# Tuning a nanobody against a RelE family toxin

The target, a Corynebacterium type II toxin-antitoxin system RelE family toxin: MNLRPSVAWQIEFSPRARKAVRRLDKQVQRRLFQVLGDLSRLNDPRVRGKALVGGMSGLWRWRVGDYRVIAEIQDDTVTVLVVDVGHRGEIYR

The starting nanobody: EVQLVESGGGLVQPGGSLRLSCAASGRTSSIQTMAWFRQAPGQEREFVAGISWSGGSTLYADSVRGRFTNSRDNSKNTLYLQMNSLRAEDTAVYYCAAFTGNYPGIMSADFAYDYWGQGTLVTVSS

Predicted structure:
């Protein structure tokens, strides 16, 4: 008998985010997918993230080592739409 | 390690059909998702269709929904792509890919896939 996870969030990437991820080395990419996989199993991925403010209001961010993942959480489709990924020193500017 | 071998590509007329196969071997128990991607000359590789290996869930790119069907043959390690109503814009090299990562859904992003086949060419031309 195979037991499925409960609600799993769909992970999608914007075109900008896809470009950003392609530039990461492979080890960072693997860590990213581990973090996103963990987030996808939460009832609410916000519990491990930080809400952004100002010009990025409505977006959320999570940490992956020295990198940050910026996403929109779409409750109606149970989707985490990653809109950007970048090094912590560059992504907020 | 997982090895993937595609077959079934060829030349077909617009409106025709073609069935691609992808045989997986090696550590196939680690596979979470199998997917088809395609790449036309001068374009980025794009997701076509994916299937969850354990649950049978499917995801299709909008451009192929209703025309292509992704299926698994009898729980064997073989993935099929039935392509109907083919169009010139479907011309591309089609790649089979396997996702072994920690994500229960169907990943549409090619950089997530660690195992790739060699590709099989589909040409849709009169």
């Amino acid at each position: 008998m195979n037991l499925r996870p409960s609600v799993a969030w769909q992970i999608e990437f914007s075109p900008r985010a896809r470009k950003a991820v392609r530039r990461l080395d492979k080890q960072v990419q693997r860590r990213l997918f581990q973090v996103l996989g963990d987030l996808s199993r939460l009832n609410d991925p916000r519990v491990r993230g930080k809400a952004l403010v100002g010009g990025m209001s409505g977006l959320w961010r999570w940490r992956v080592g020295d990198y940050r993942v910026i996403a929109e959480i779409q409750d109606d489709t149970v989707t985490v739409l990653v809109v950007d990924v970048g090094h912590r020193g560059e992504i907020y500017r | 390690e997982v090895q993937l071998v595609e077959s079934g590509g060829g030349l077909v007329q617009p409106g025709g059909s073609l069935r691609l196969s992808c045989a997986a071997s090696g550590r196939t128990s680690s596979i979470q998702t199998m997917a088809w991607f395609r790449q036309a000359p001068g374009q980025e590789r794009e997701f076509v269709a994916g299937i969850s290996w354990s649950g049978g869930s499917t995801l299709y790119a909008d451009s192929v929904r209703g025309r292509f069907t992704n299926s698994r043959d009898n729980s064997k390690n073989t993935l099929y792509l039935q392509m109907n109503s083919l169009r010139a814009e479907d011309t591309a090299v089609y790649y089979c890919a396997a996702f072994t990562g920690n994500y229960p859904g169907i990943m549409s992003a090619d950089f997530a896939y660690d195992y790739w086949g060699q590709g099989t060419l589909v040409t849709v031309s009169s």

The site combines a target strand (Q10 to F13) with helical residues from R18 to R41. Target F13, V21 and F33 offer nonpolar surface, bordered by basic R18, R22, K26 and R30. The nanobody, numbered sequentially, engages it through CDR3 and serves as the first lead. All structures and changes in binding here are predictions, not measurements.

## Trial 1

M107→H and F111→R replace two binder residues touching target F33; F111 also contacts target F13, R18, V21 and R22. Predicted affinity decreases sharply. No reliable pose emerges, perhaps because polar groups suit this nonpolar patch poorly.

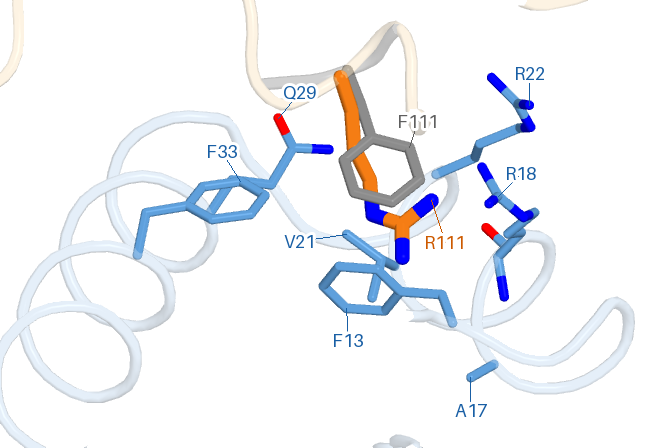
F111→R overlaid on the earlier pose near target F13 and F33, with the old side chain gray, the new orange and the target blue. In every panel, a dashed line is a polar contact in that particular model; the text follows the consensus of the predictions, so the two can differ.

## Trial 2

P104→D removes a proline resting on target A8 and R41, while F111→W enlarges the ring against target F13 and F33. The pair badly underperforms in silico. Its placement is uncertain; crowding or lost loop rigidity could be responsible.

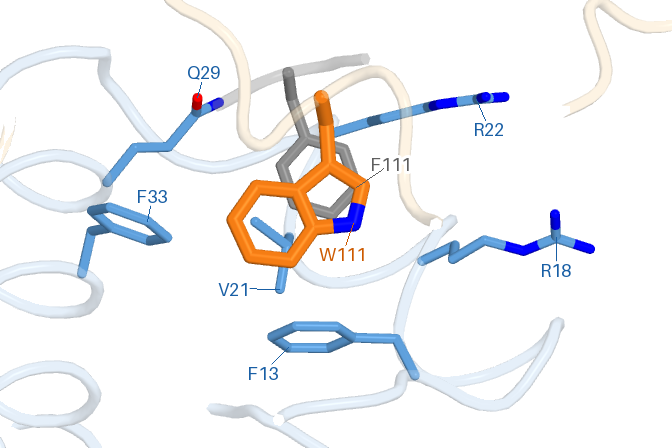
F111→W with target F13, V21 and F33.

## Trial 3

S54→D changes a CDR2 residue without stable contacts. Y103→L replaces a tyrosine that touches target Q10, I11 and S40 and hydrogen-bonds to the I11 backbone. Together they are predicted to impair binding. Leucine lies against target F33 and G37 instead, suggesting a lost hold on the strand.

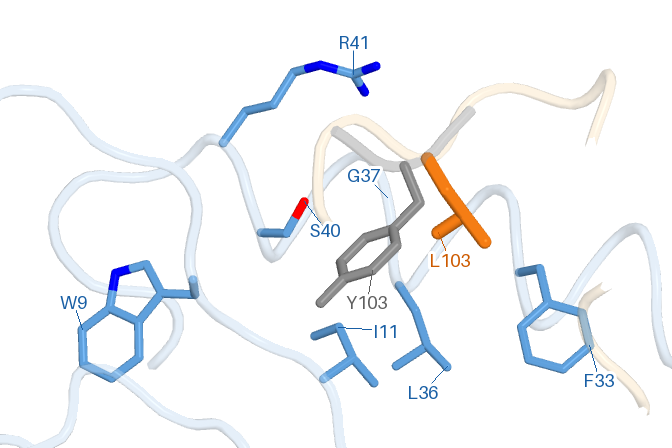
Y103→L with target I11, F33 and G37.

## Trial 4

N102→Q lengthens a hydrogen-bond partner of target R41, and D110→Q neutralizes the salt-bridge partner of target R22. Predicted affinity decreases steeply. No dependable pose results, though losing an acid beside a basic helix is a plausible cost.

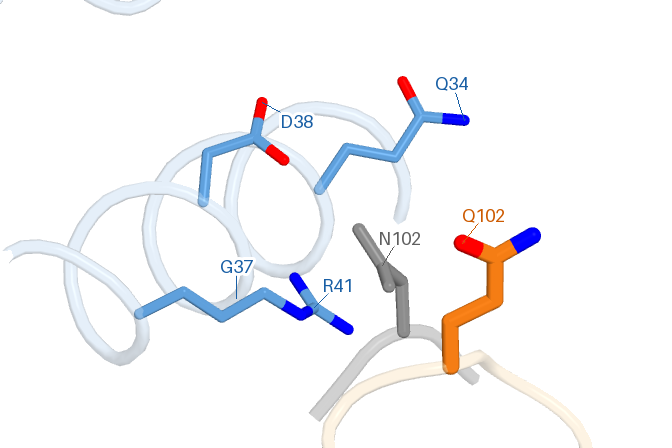
N102→Q overlaid on the earlier pose near target Q34, D38 and R41.

## Trial 5

N102→Q, Y103→L and M107→L alter residues contacting target R41, I11 and F33, respectively. The variant underperforms in silico. With its placement unresolved, the cause stays open.

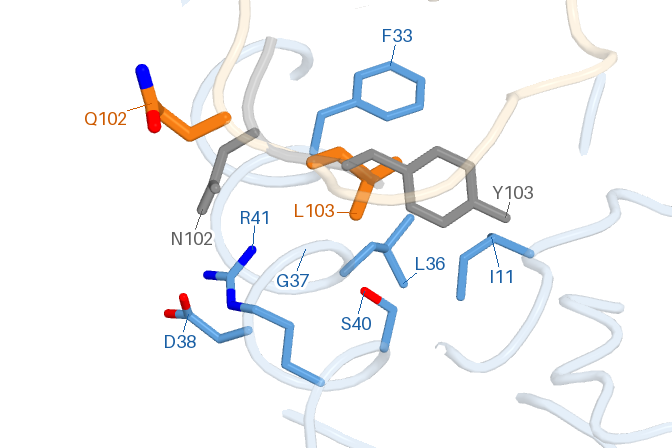
Y103→L and N102→Q with target I11, G37 and R41.

## Trial 6

A109→E puts an acid where alanine touches target F13. Predicted affinity increases, making this the current lead. Glutamate keeps that contact, leans on target R18 and forms a salt bridge with it. This likely outweighs the hydrogen bonds lost elsewhere to target Q10 and E12.

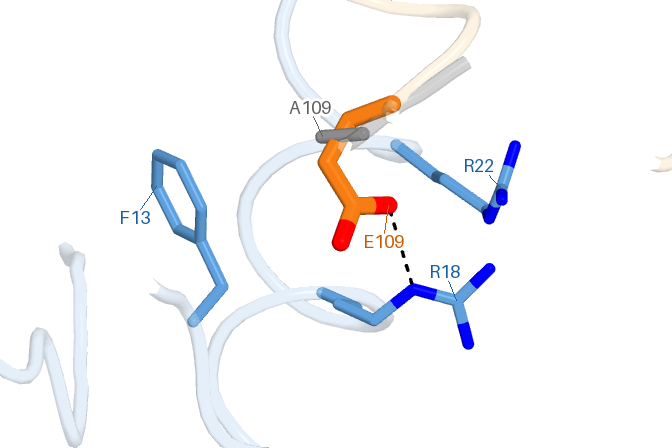
A109→E with target F13, R18 and R22.

## Trial 7

N102→Q and Y103→R change neighbors that together contact target I11, Q34, G37 and R41, while F111→H changes the ring in the nonpolar patch. The set is predicted to impair binding. The pose shifts, and histidine loses target F13, R18 and V21. New salt bridges from binder framework E44 to target R18 and R22 apparently cannot offset the reduced packing.

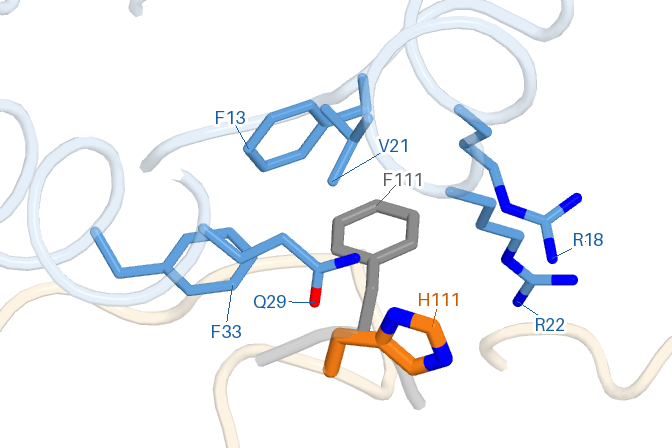
F111→H with target R22, Q29 and F33.

## Trial 8

G105→Q adds a side chain at a position without stable contacts, and E109→Y replaces the acid paired with target R18. The variant outperforms the current lead in silico and succeeds it. Glutamine hydrogen-bonds to target Q10 and the A8 backbone. Tyrosine lies against target F13 and R18, hydrogen-bonding to E12 and the F13 backbone. Fuller engagement of the strand may explain the gain, but neither mutation is isolated.

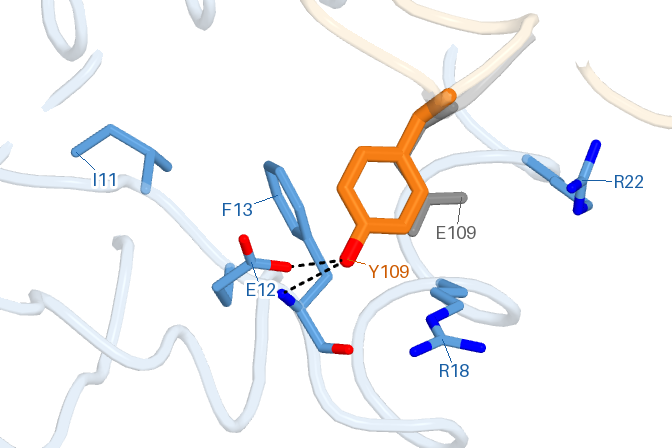
E109→Y with target E12, F13 and R18.

## Trial 9

F111→S removes the ring nestled among target F13, R18, V21, R22 and F33. This single mutation is predicted to impair binding severely. No reliable pose remains, probably because small, polar serine cannot fill that space.

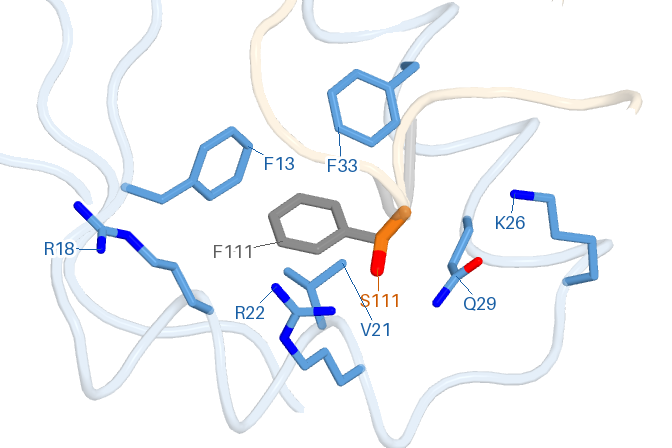
F111→S overlaid on the earlier pose near target F13, V21 and F33.

## Trial 10

Q32→Y changes a CDR1 residue lacking stable contacts, and T100→S trims one that grazes target Q34. Predicted affinity decreases. Neither new residue holds a contact, so the effect may be indirect: binder N102 and Y103 lose hydrogen bonds to target D38 and I11, respectively.

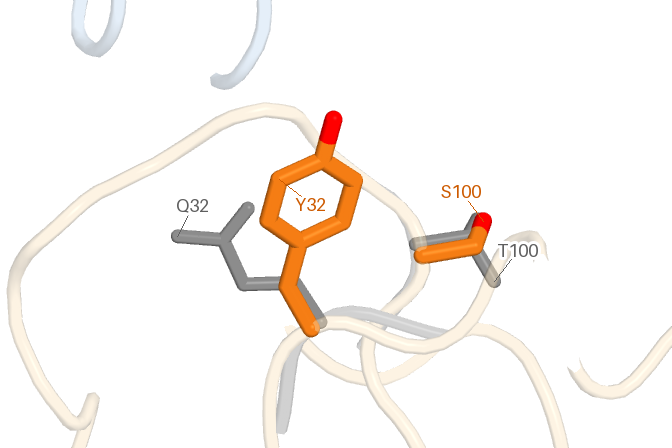
T100→S and Q32→Y, with no target residue near enough to draw.

## Trial 11

P104→L, Y109→E and F111→P replace residues touching target R41, the strand and the nonpolar patch, respectively. In silico, the combination underperforms by a wide margin. It has no trustworthy pose; given trial 9, losing the F111 ring may be sufficient cause.

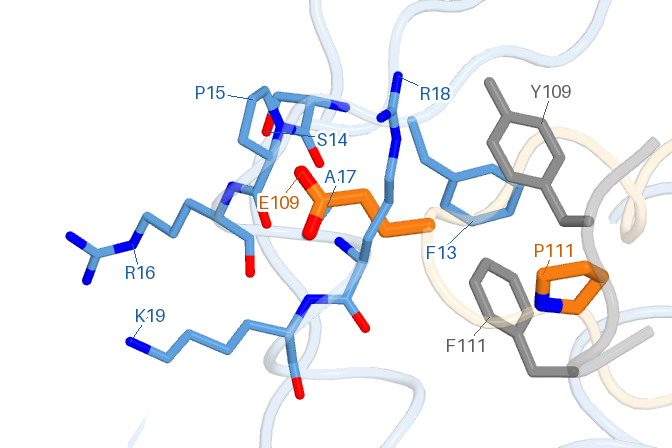
F111→P and Y109→E overlaid on the earlier pose near target F13 and R18.

## Trial 12

G55→D, at a CDR2 position with no lasting contact, joins T100→S beside target Q34. The pair is predicted to impair binding. Neither replacement engages the target. Binder P104 loses target R41 and binder Q105 loses its bond to target A8, for no evident reason.

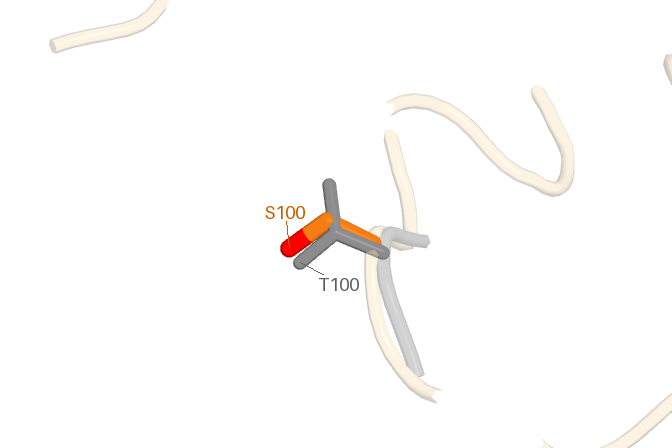
T100→S, with no target residue in drawing range.

## Trial 13

Q32→Y and G55→D combine two positions lacking stable contacts. The variant underperforms in silico. Tyrosine only brushes target R41, and the bond to target A8 disappears again, but the contacts explain little.

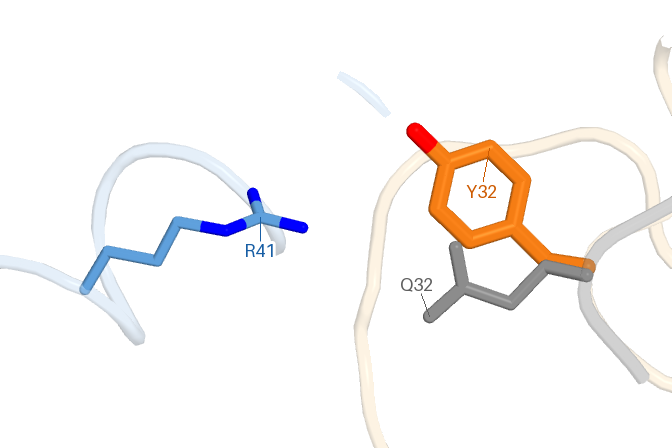
Q32→Y with target R41.

## Trial 14

Q32→Y and T100→S return alongside G101→L, which replaces a glycine skimming target Q34. Predicted affinity increases, and all three enter the current lead. Leucine settles against target R30, F33 and Q34, serine hydrogen-bonds to target R30, and the new tyrosine remains unengaged. Only G101→L separates this from trial 10, so it earns the credit in this background, probably by covering more of the helix.

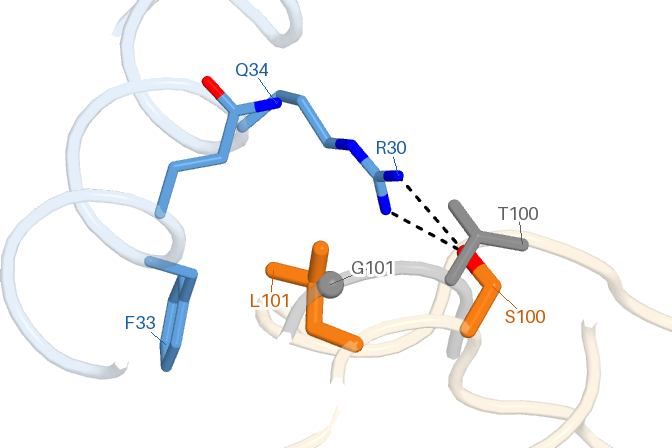
G101→L and T100→S with target R30, F33 and Q34.

## Trial 15

Y109→L replaces the ring contacting target E12, F13 and R18. Predicted affinity decreases greatly, and the pose becomes uncertain. Leucine cannot supply tyrosine's hydrogen bonds. Since alanine and glutamate supported a pose in earlier designs, its branched shape or the altered loop may also matter.

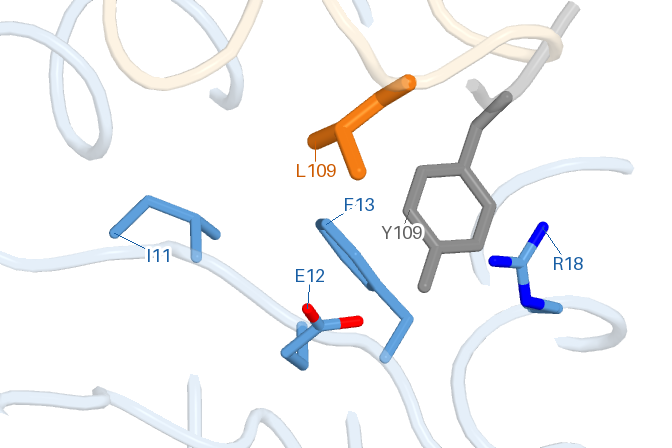
Y109→L with target E12, F13 and R18.

## Trial 16

Y109→Q and F111→S remove both rings touching target F13, while D114→I removes an acid paired with target R30. The trio is predicted to impair binding heavily. No convincing pose forms, consistent with F111→S alone, so the other effects cannot be separated.

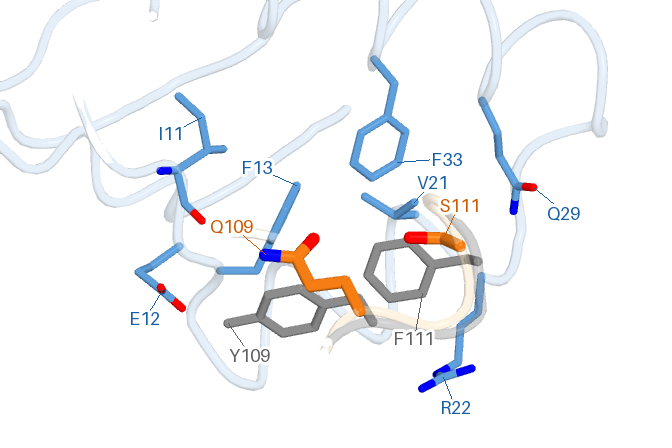
F111→S and Y109→Q overlaid on the earlier pose near target E12, F13 and F33.

## Trial 17

L101→F and F111→L exchange two side chains that both touch target F33. The swap strongly underperforms in silico and yields no reliable placement. Composition is unchanged, suggesting that shape at each position matters beyond hydrophobicity.

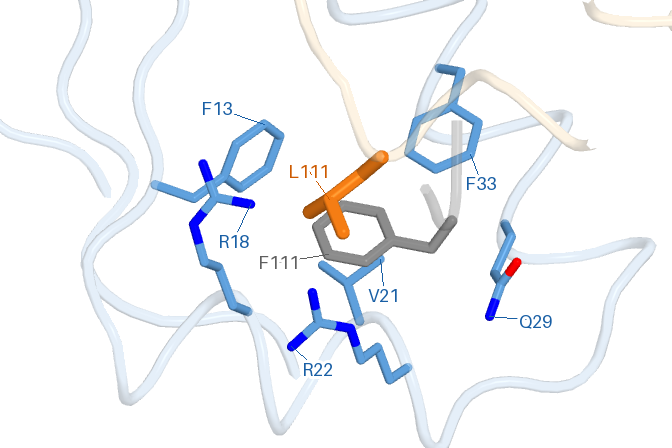
F111→L with target F13, V21 and F33.

## Trial 18

Y103→R replaces a ring against target I11, F33, L36 and G37; P104→Y replaces a proline against target A8 and S40; F111→L alters the nonpolar patch contact. Predicted affinity decreases sharply. In a shifted pose, arginine finds no stable partner, tyrosine meets target R41, and leucine keeps only target R22 and F33. Lost packing at binder positions 103 and 111 is a likely cause.

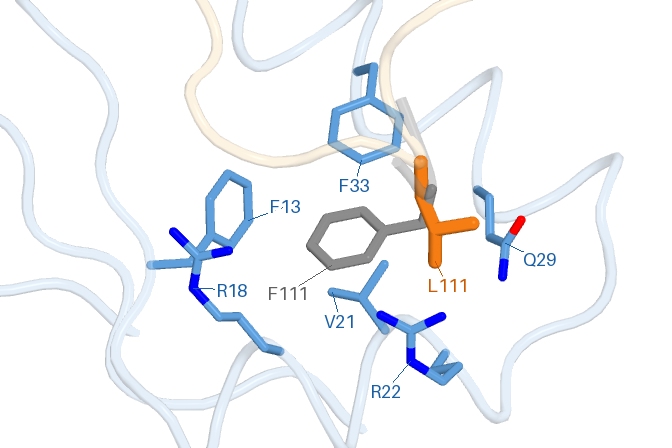
F111→L with target F13, R22 and F33.

## The final design

The best design comes from trial 14 and far outperforms the start in silico, with a confidently modelled interface. It carries Q32→Y, T100→S, G101→L, G105→Q and A109→Y.

Its sequence: EVQLVESGGGLVQPGGSLRLSCAASGRTSSIYTMAWFRQAPGQEREFVAGISWSGGSTLYADSVRGRFTNSRDNSKNTLYLQMNSLRAEDTAVYYCAAFSLNYPQIMSYDFAYDYWGQGTLVTVSS

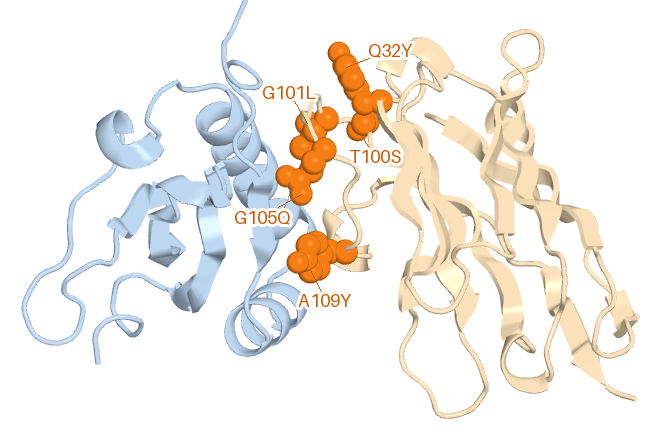
The final complex, with the target pale blue, the binder pale orange and side chains differing from the start as orange spheres.

## What this target wants

The predictions favor a CDR3 with phenylalanine at 111, set among target F13, V21 and F33. They favor tyrosine at 109, combining packing with hydrogen bonds to the strand, and leucine at 101 against target R30, F33 and Q34.

Support is less direct for binder Y103 between strand and helix, polar Q105 along the strand, and the acids D110 and D114 facing target R22 and R30, since these change only in combinations.

The predictions disfavor serine at 111 and leucine at 109. Every variant replacing binder F111, Y103 or P104 underperforms in silico, usually alongside other mutations, and variants adding acids to CDR2 show no predicted benefit.